The target is the bacterial probable Fe(2+)-trafficking protein.

Target sequence: MSRMVNCVKFKTEKEGLDLPPYPGKLGQRIYLEVSKQAWADWMKQQTMFINENRMSVMDPNAREFLEKEMKKFIFGE

Starting minibinder sequence: SMFDEFEANLRRIVEQFPPKMREQMRQEMGRYAARLRRLAESGRLSEEEVRNFMENAMGYKLDDAREAAAAQ

Co-folded model of the target and the binder:
């Protein structure tokens, strides 16, 4: 049986992730509050950012930008 | 496979760090990759999801290692 979360993006109960996508408090927040579907949608958007800007996720500046955009996309921040 | 690609990238990156840190990084990332492999084999994660989880984990672990090395 899949775990359910009240997804902050869709404002309804949906299947949650199987594991946190990041370590630490941010990863735990996403694990508790963000649905698998919302995260999948973000991953598609992230891929578009990476391709459009020729980014590398190994670059800490790129990770900072993507984290900021993720927070906007998922949490509205 | 993407797991072979991940291992190759990890091996390349850890060479930037002291030998003690290399083994710890390999063990931690190896356990994480094994967990992702099991979820993918059970159908819980798609190939795209696995790649994204691995890339995020690698980047954040690299940041932790750089910070630890700089503190020495």
């Amino acid at each position: 049986m899949s775990r359910m979360v009240n997804c902050v993006k869709f404002k309804t109960e949906k299947e949650g992730l199987d594991l946190p996508p990041y370590p630490g408090k941010l990863g735990q927040r996403i694990y508790l509050e963000v649905s698998k579907q919302a995260w999948a949608d973000w991953m598609k958007q992230q891929t578009m950012f990476i391709n459009e800007n020729r980014m590398s996720v190994m670059d800490p500046n790129a990770r900072e930008f993507l984290e900021k955009e993720m927070k906007k996309f998922i949490f509205g921040e | 496979s993407m797991f072979d690609e991940f291992e190759a990238n990890l091996r390349r990156i850890v060479e930037q760090f002291p030998p003690k840190m290399r083994e710890q990084m390999r063990q931690e990332m190896g356990r994480y990759a094994a967990r992702l492999r099991r979820l993918a084999e059970s159908g819980r994660l798609s190939e795209e999801e696995v790649r994204n989880f691995m890339e995020n984990a690698m980047g954040y672990k690299l940041d932790d290692a750089r910070e630890a090395a700089a503190a020495q």

All structures and binding outcomes here are computed predictions, and none has been measured in an experiment.

If the swaps A57I and G59A are made in the binder's third helix, binding to the target is likely to be far better. A57 has no steady partner, whereas I57 reaches target P23. G59 makes a backbone hydrogen bond to target R63, while A59 instead rests against target M58 and R63. Binder N56 also gains a hydrogen bond to the backbone of target P21. Added nonpolar surface may help, as may replacing a flexible glycine within a helix, but the effects cannot be separated. This variant becomes the incumbent, the best design so far and the base for further swaps.

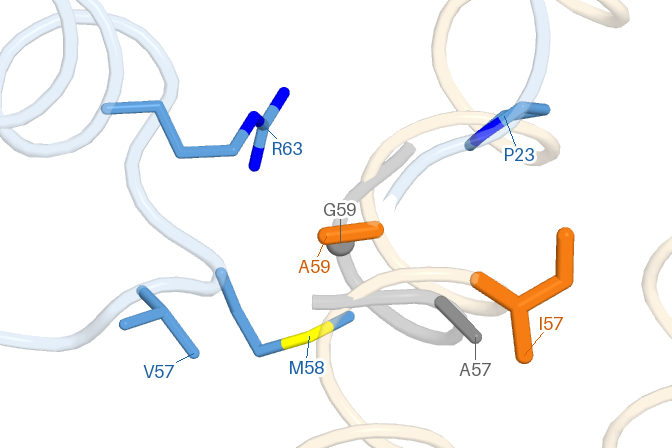
G59A and A57I beside target P23, V57, M58 and R63, with old side chains in gray, new ones in orange and target residues in blue. In every panel, a dashed line is a polar contact in that particular model; some don't hold up in repeat predictions, and the text doesn't count them.

The pair I57V and D63T comes next, and the result is predicted to bind more loosely than the incumbent. The smaller V57 still touches target P23. Further along helix 3, T63 trades the aspartate's salt bridge to target R63 for a hydrogen bond and packing against target P60 and R63. Losing the charge pair is a plausible cost, though either swap could contribute. Neither is kept.

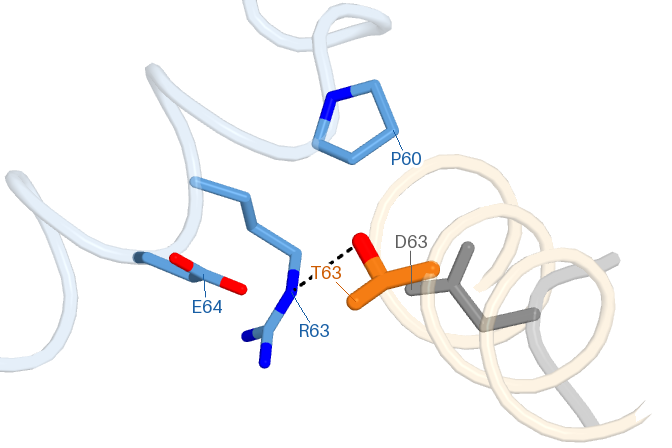
D63T beside target P60, R63 and E64.

With F53Y, predicted binding comes out about equal to the incumbent's. Either ring at this helix 3 position lies against target L19 and P21, so the added hydroxyl seems to matter little. Binder N52 loses its contact with target M43, and the incumbent stays.

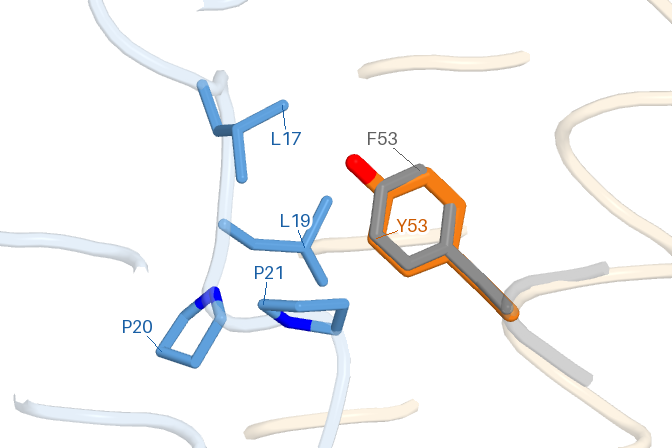
F53Y beside target L17, L19, P20 and P21.

Y60V together with K61Y is likely an improvement. In helix 3, V60 keeps the tyrosine's contacts with target Y22, P23 and R63 but gives up its hydrogen bond to target E67. Y61 touches target P23, as the lysine did. Binder I57 now reaches target Y22, and binder R66 bonds to the backbone of target M58. Aromatic rings often sit well against proline, and less bulk at 60 may ease the fit, but neither swap can take sole credit. Both pass into the new incumbent.

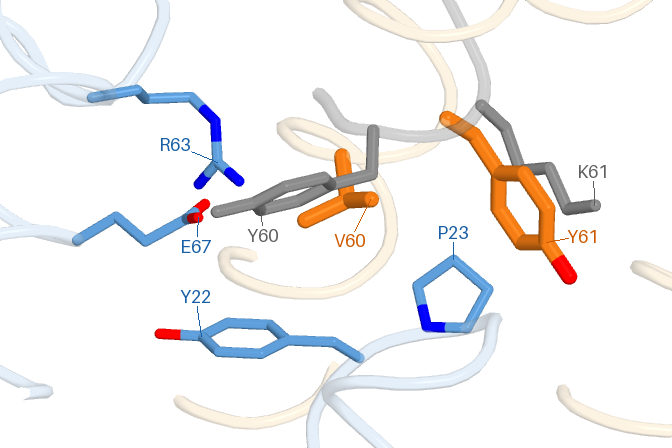
Y60V and K61Y beside target Y22, P23, R63 and E67.

Modelling L39W suggests much poorer binding. L39, in helix 2, lies against both D18 and L19 of a target loop, while the tryptophan keeps only D18. Its broad, rigid ring probably cannot settle where the leucine does, so a larger hydrophobic side chain ends up losing a hydrophobic partner. L39 stays.

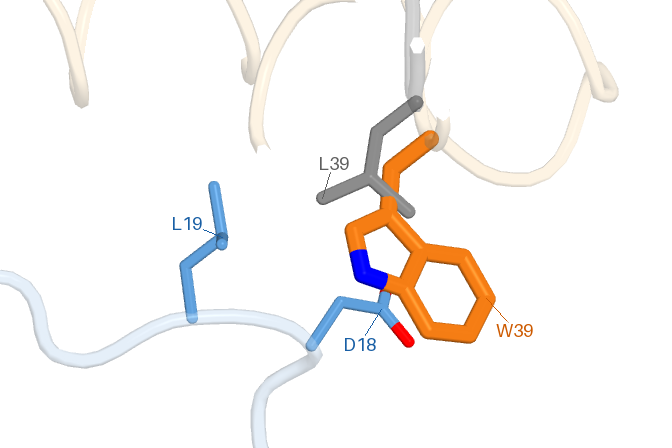
L39W beside target D18 and L19.

The predicted change in binding for Y32F with F53Y is a large decrease. Y32, in helix 2, touches target L19 and hydrogen-bonds to the backbone of target P20. Phenylalanine lacks the hydroxyl and keeps only the L19 contact. Binder R35 also loses its bond to target Y31, and binder L36 leaves target L19, although Y53 gains a bond to that residue's backbone. Since F53Y alone was neutral earlier, suspicion falls on Y32F. The variant is dropped.

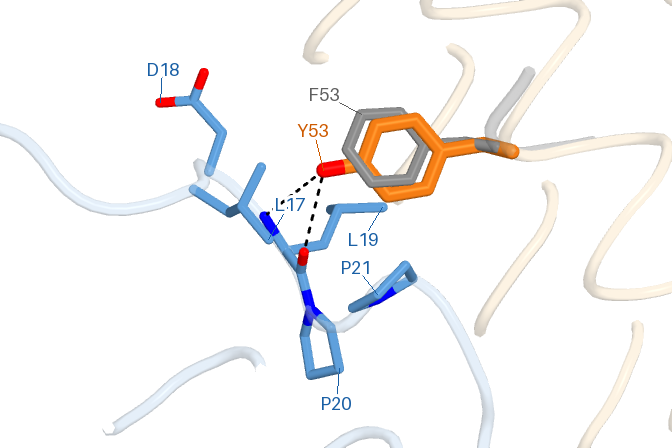
F53Y beside the target stretch from L17 to P21.

If V60S is made, binding is likely to be better. Serine stays against target Y22 and P23 but lets go of target R63, and binder I57 loses its hold on Y22 and P23. In exchange, binder Y32 now lies against both residues and adds a hydrogen bond to the Y22 backbone. The small serine appears to leave room for Y32 to engage the loop more fully, a case of a swap helping through another residue's contacts. This variant becomes the incumbent.

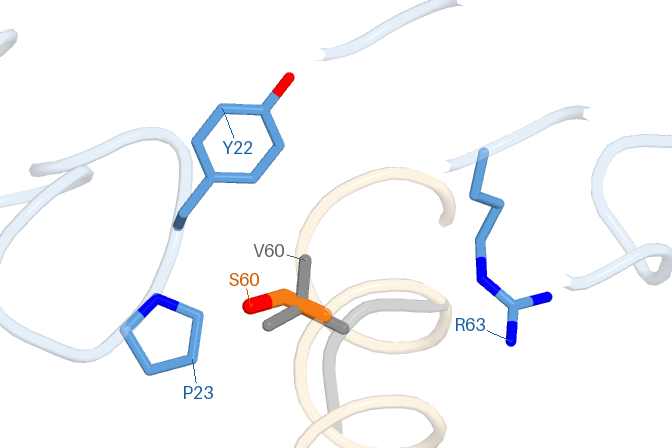
V60S beside target Y22, P23 and R63.

The next variant combines Y32F and S60Y, and it is predicted to be a far looser binder than the incumbent. Y60 touches target Y22 and P23, as serine does. F32 retains target L19 but loses the packing against Y22 and P23 and the bonds to the backbone of target P20 and Y22. A ring at 60 apparently cannot replace that grip, and both swaps are discarded.

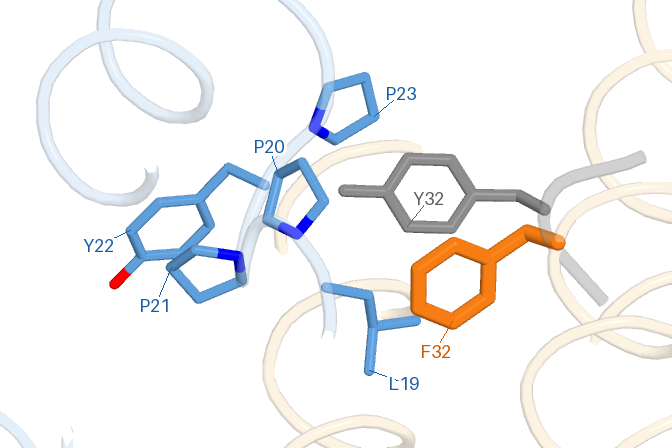
Y32F beside the target stretch from L19 to P23.

With Y32F and F53Y, now in the S60 background, computed binding comes out much weaker than the incumbent's. F32 again holds only target L19, and binder R35 loses its bonds to target Y31 and the backbone of target D18. The bond that Y53 gains to the target L19 backbone does not seem to compensate, so the incumbent stands.

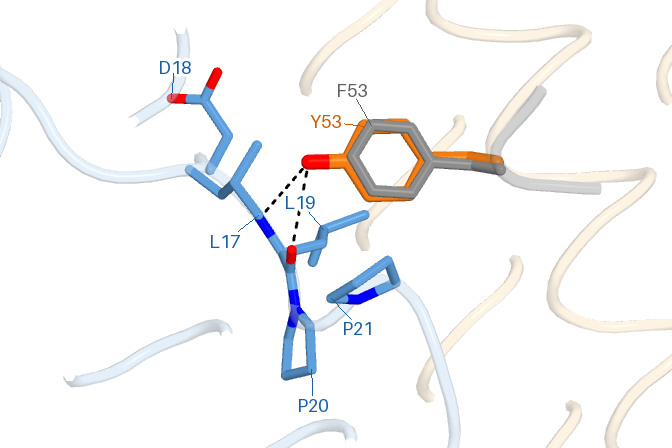
F53Y with target L17, D18, L19, P20 and P21.

S42A with F53Y is likely a wash. Position 42, in helix 2, has no lasting contact with the target as either serine or alanine. Y53 bonds to the target L19 backbone, while binder R35 loses its hydrogen bonds and binder L45 leaves target D18. Gains and losses may roughly cancel, and neither swap is carried forward.

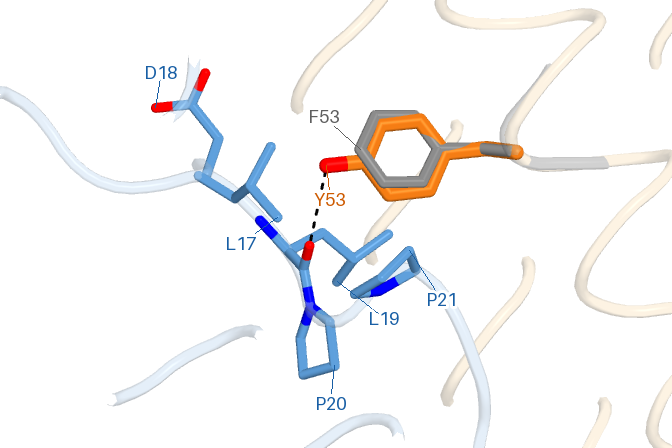
F53Y near target residues L17 through P21.

Modelling F53Y with S60Y suggests far poorer binding. Y53 makes its bond to the target L19 backbone, and Y60 touches target Y22 and P23. Binder Y32, though unchanged, loses its packing against those residues and its bond to the Y22 backbone. These are the contacts it gained with V60S, which supports the inference that bulk at 60 crowds it out. The variant is set aside.

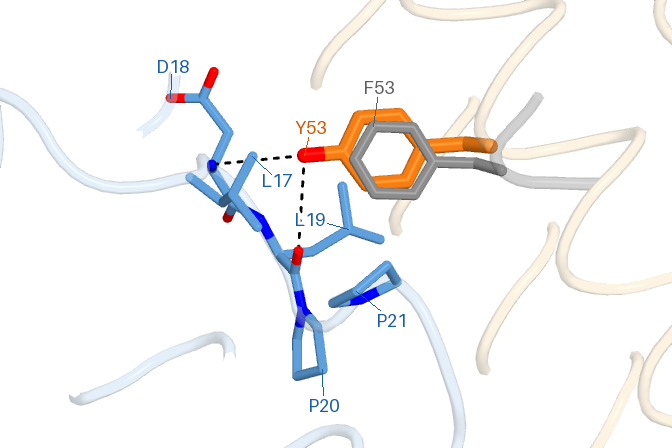
F53Y alongside target L17, D18, L19, P20 and P21.

For F53Y alone on this incumbent, the predicted change in binding is essentially none. The ring still rests against target L19 and P21 and gains the bond to the L19 backbone, while binder R35 again loses its bonds to target D18 and Y31. A new hydrogen bond may bring little when others disappear as it forms. F53 is retained.

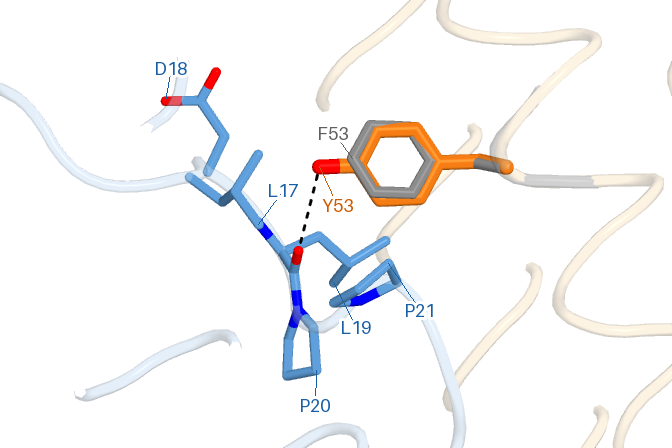
F53Y against the target segment spanning L17 to P21.

If Y32G and N52I are made, binding is likely to be much poorer. In the incumbent, Y32 grips the target loop and N52, in helix 3, touches target M43. The variant cannot be placed reliably on the target, so there are no new contacts to interpret. Glycine removes the whole tyrosine side chain and tends to destabilize helices, which could explain the result, but the share due to N52I is unknown. Neither is kept.

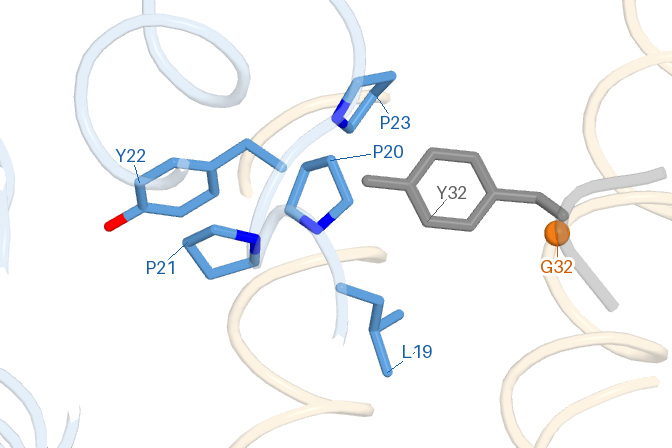
Y32G beside target L19, P20, P21, Y22 and P23.

Here Y32F is evaluated by itself, and the result is a much looser predicted binder than the incumbent. Only the hydroxyl is removed, yet the bonds to the backbone of target P20 and Y22 disappear along with the packing against Y22 and P23, leaving target L19. The hydroxyl probably both satisfies backbone polar groups and holds the ring against the loop. This swap is enough to cause a large drop without any partner, and Y32 stays.

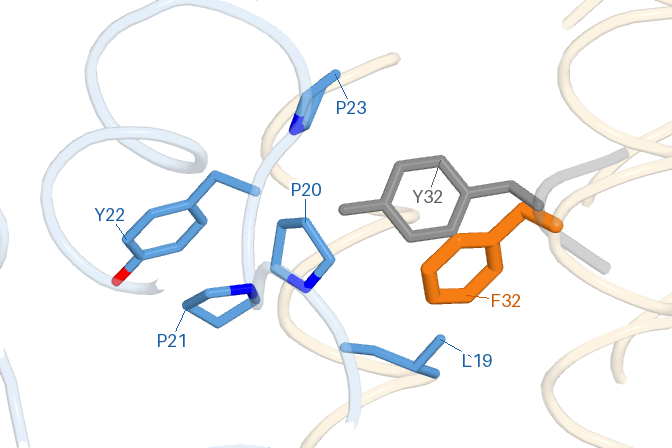
Y32F with target residues L19 through P23.

With Y32E and I57T, predicted binding comes out far weaker than the incumbent's. No trustworthy arrangement of the complex emerges, so only the old contacts offer guidance. Glutamate lacks the ring that Y32 lays against the target loop and, when charged, cannot donate a hydrogen bond. I57 only grazes target P21 and P23, making position 32 the likelier cause, though this is unproven. The incumbent is unchanged.

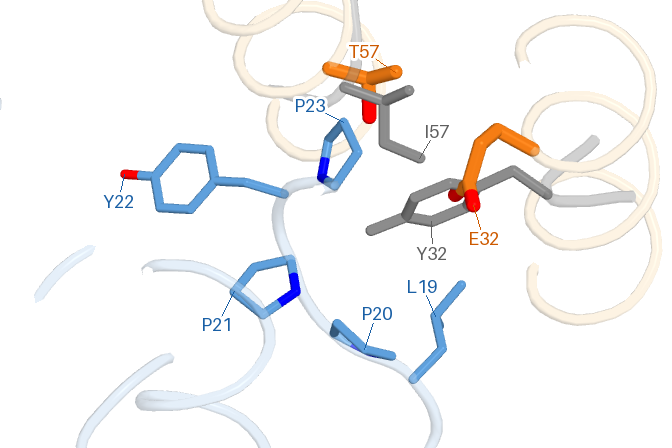
Y32E and I57T beside target L19, P20, P21, Y22 and P23.

F53Y with N56H is likely a major setback. N56, in helix 3, touches target Y22. Histidine keeps that contact, reaches target M43 and hydrogen-bonds to target Q46. Y53 again bonds to the target L19 backbone as binder R35 loses its bonds. F53Y alone is neutral, which points to N56H or the combination, but the contacts do not explain the drop. Both swaps are rejected.

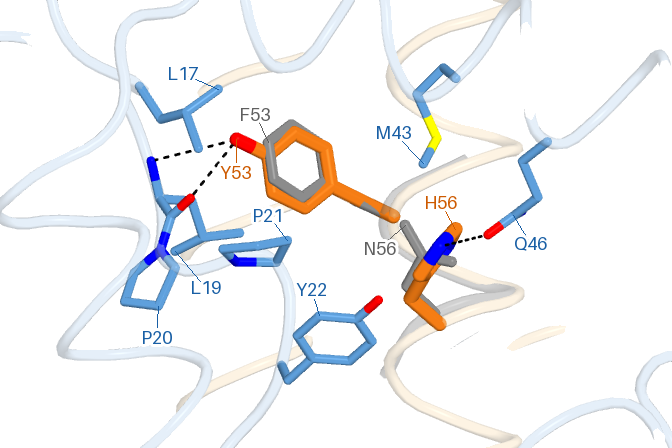
N56H and F53Y near target L19, P21, Y22, M43 and Q46.

Modelling N52Y suggests much poorer binding. The tyrosine keeps the asparagine's contact with target M43 and adds a hydrogen bond to target W39. Across the interface, however, binder Y32 loses its packing against target Y22 and P23 and its bond to the Y22 backbone, while binder I57 moves onto those residues. The larger side chain may shift how the binder sits, at the expense of a more valuable contact. N52 stays.

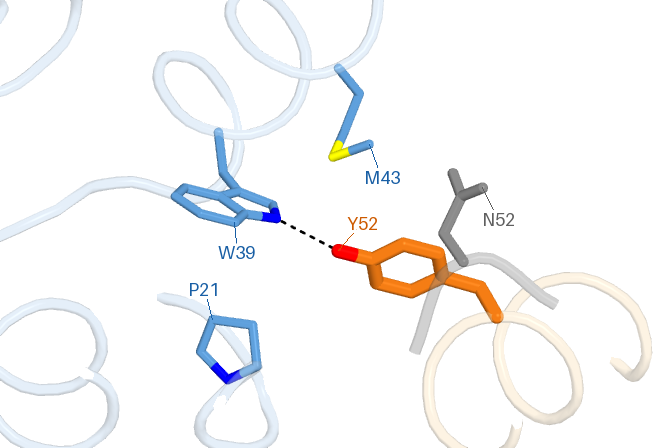
N52Y beside target P21, W39 and M43.

The expected change in binding for L39A with I57P is a large decrease. The binder's placement becomes too uncertain for contacts to be read. Alanine removes most of the side chain that meets target D18 and L19. I57 only brushes target P21 and P23, but proline lacks a backbone amide hydrogen and may kink helix 3. Either could be responsible, and neither is kept.

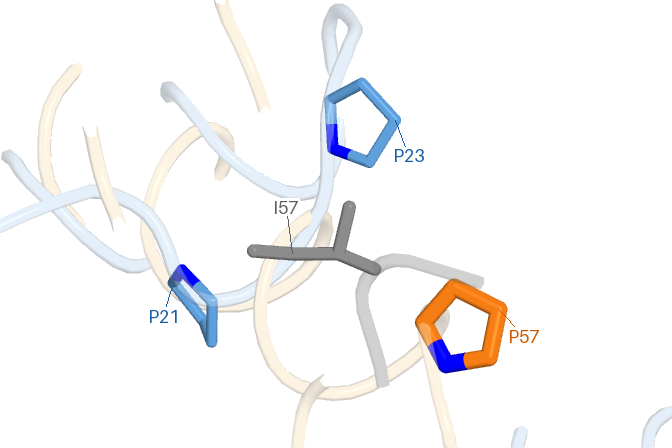
I57P, with the variant laid onto the incumbent's pose, beside target P21 and P23.

The best design overall is the V60S variant, which carries A57I, G59A, Y60S and K61Y relative to the start. It is predicted to bind far better than the starting design, and its interface is modelled with confidence.

Final sequence: SMFDEFEANLRRIVEQFPPKMREQMRQEMGRYAARLRRLAESGRLSEEEVRNFMENIMASYLDDAREAAAAQ

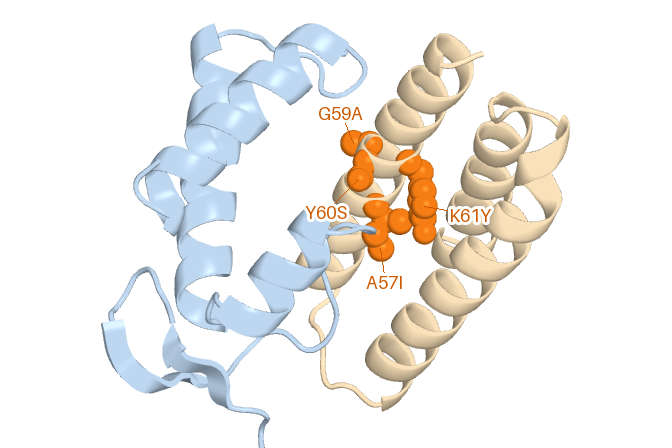
The whole final complex, with the target in pale blue, the binder in pale orange and side chains that differ from the start as orange spheres.

The predictions favor a binder that closes around the target loop from D18 to P23. Above all, they favor tyrosine at binder position 32, with its ring against target L19, Y22 and P23 and hydrogen bonds to the loop's backbone. A small residue at 60, serine here, appears to give it room. Binder L36, L39 and an aromatic ring at 53 cover target L19, with phenylalanine and tyrosine about equal at 53. I57, A59 and Y61 belong to favorable pairs of swaps, though their individual worth is unresolved.

Around this core, binder R35 bonds to target D18 and Y31, binder R44 forms salt bridges with target E15 and D18, and binder L62 meets target M58, although no swap tests these. Binder D63 pairs with target R63, and the limited evidence favors keeping its negative charge. The compact asparagines at binder positions 52 and 56 are also best retained.

The predictions argue against removing the hydroxyl at 32, placing large rings at 39, 52 or 60, and probably using histidine at 56. Glycine or proline within the contacting helices is suspect too, though each is introduced only alongside another swap. An extra hydrogen bond is not enough by itself to improve predicted binding, especially when it comes at the cost of Y32's hold on the target loop.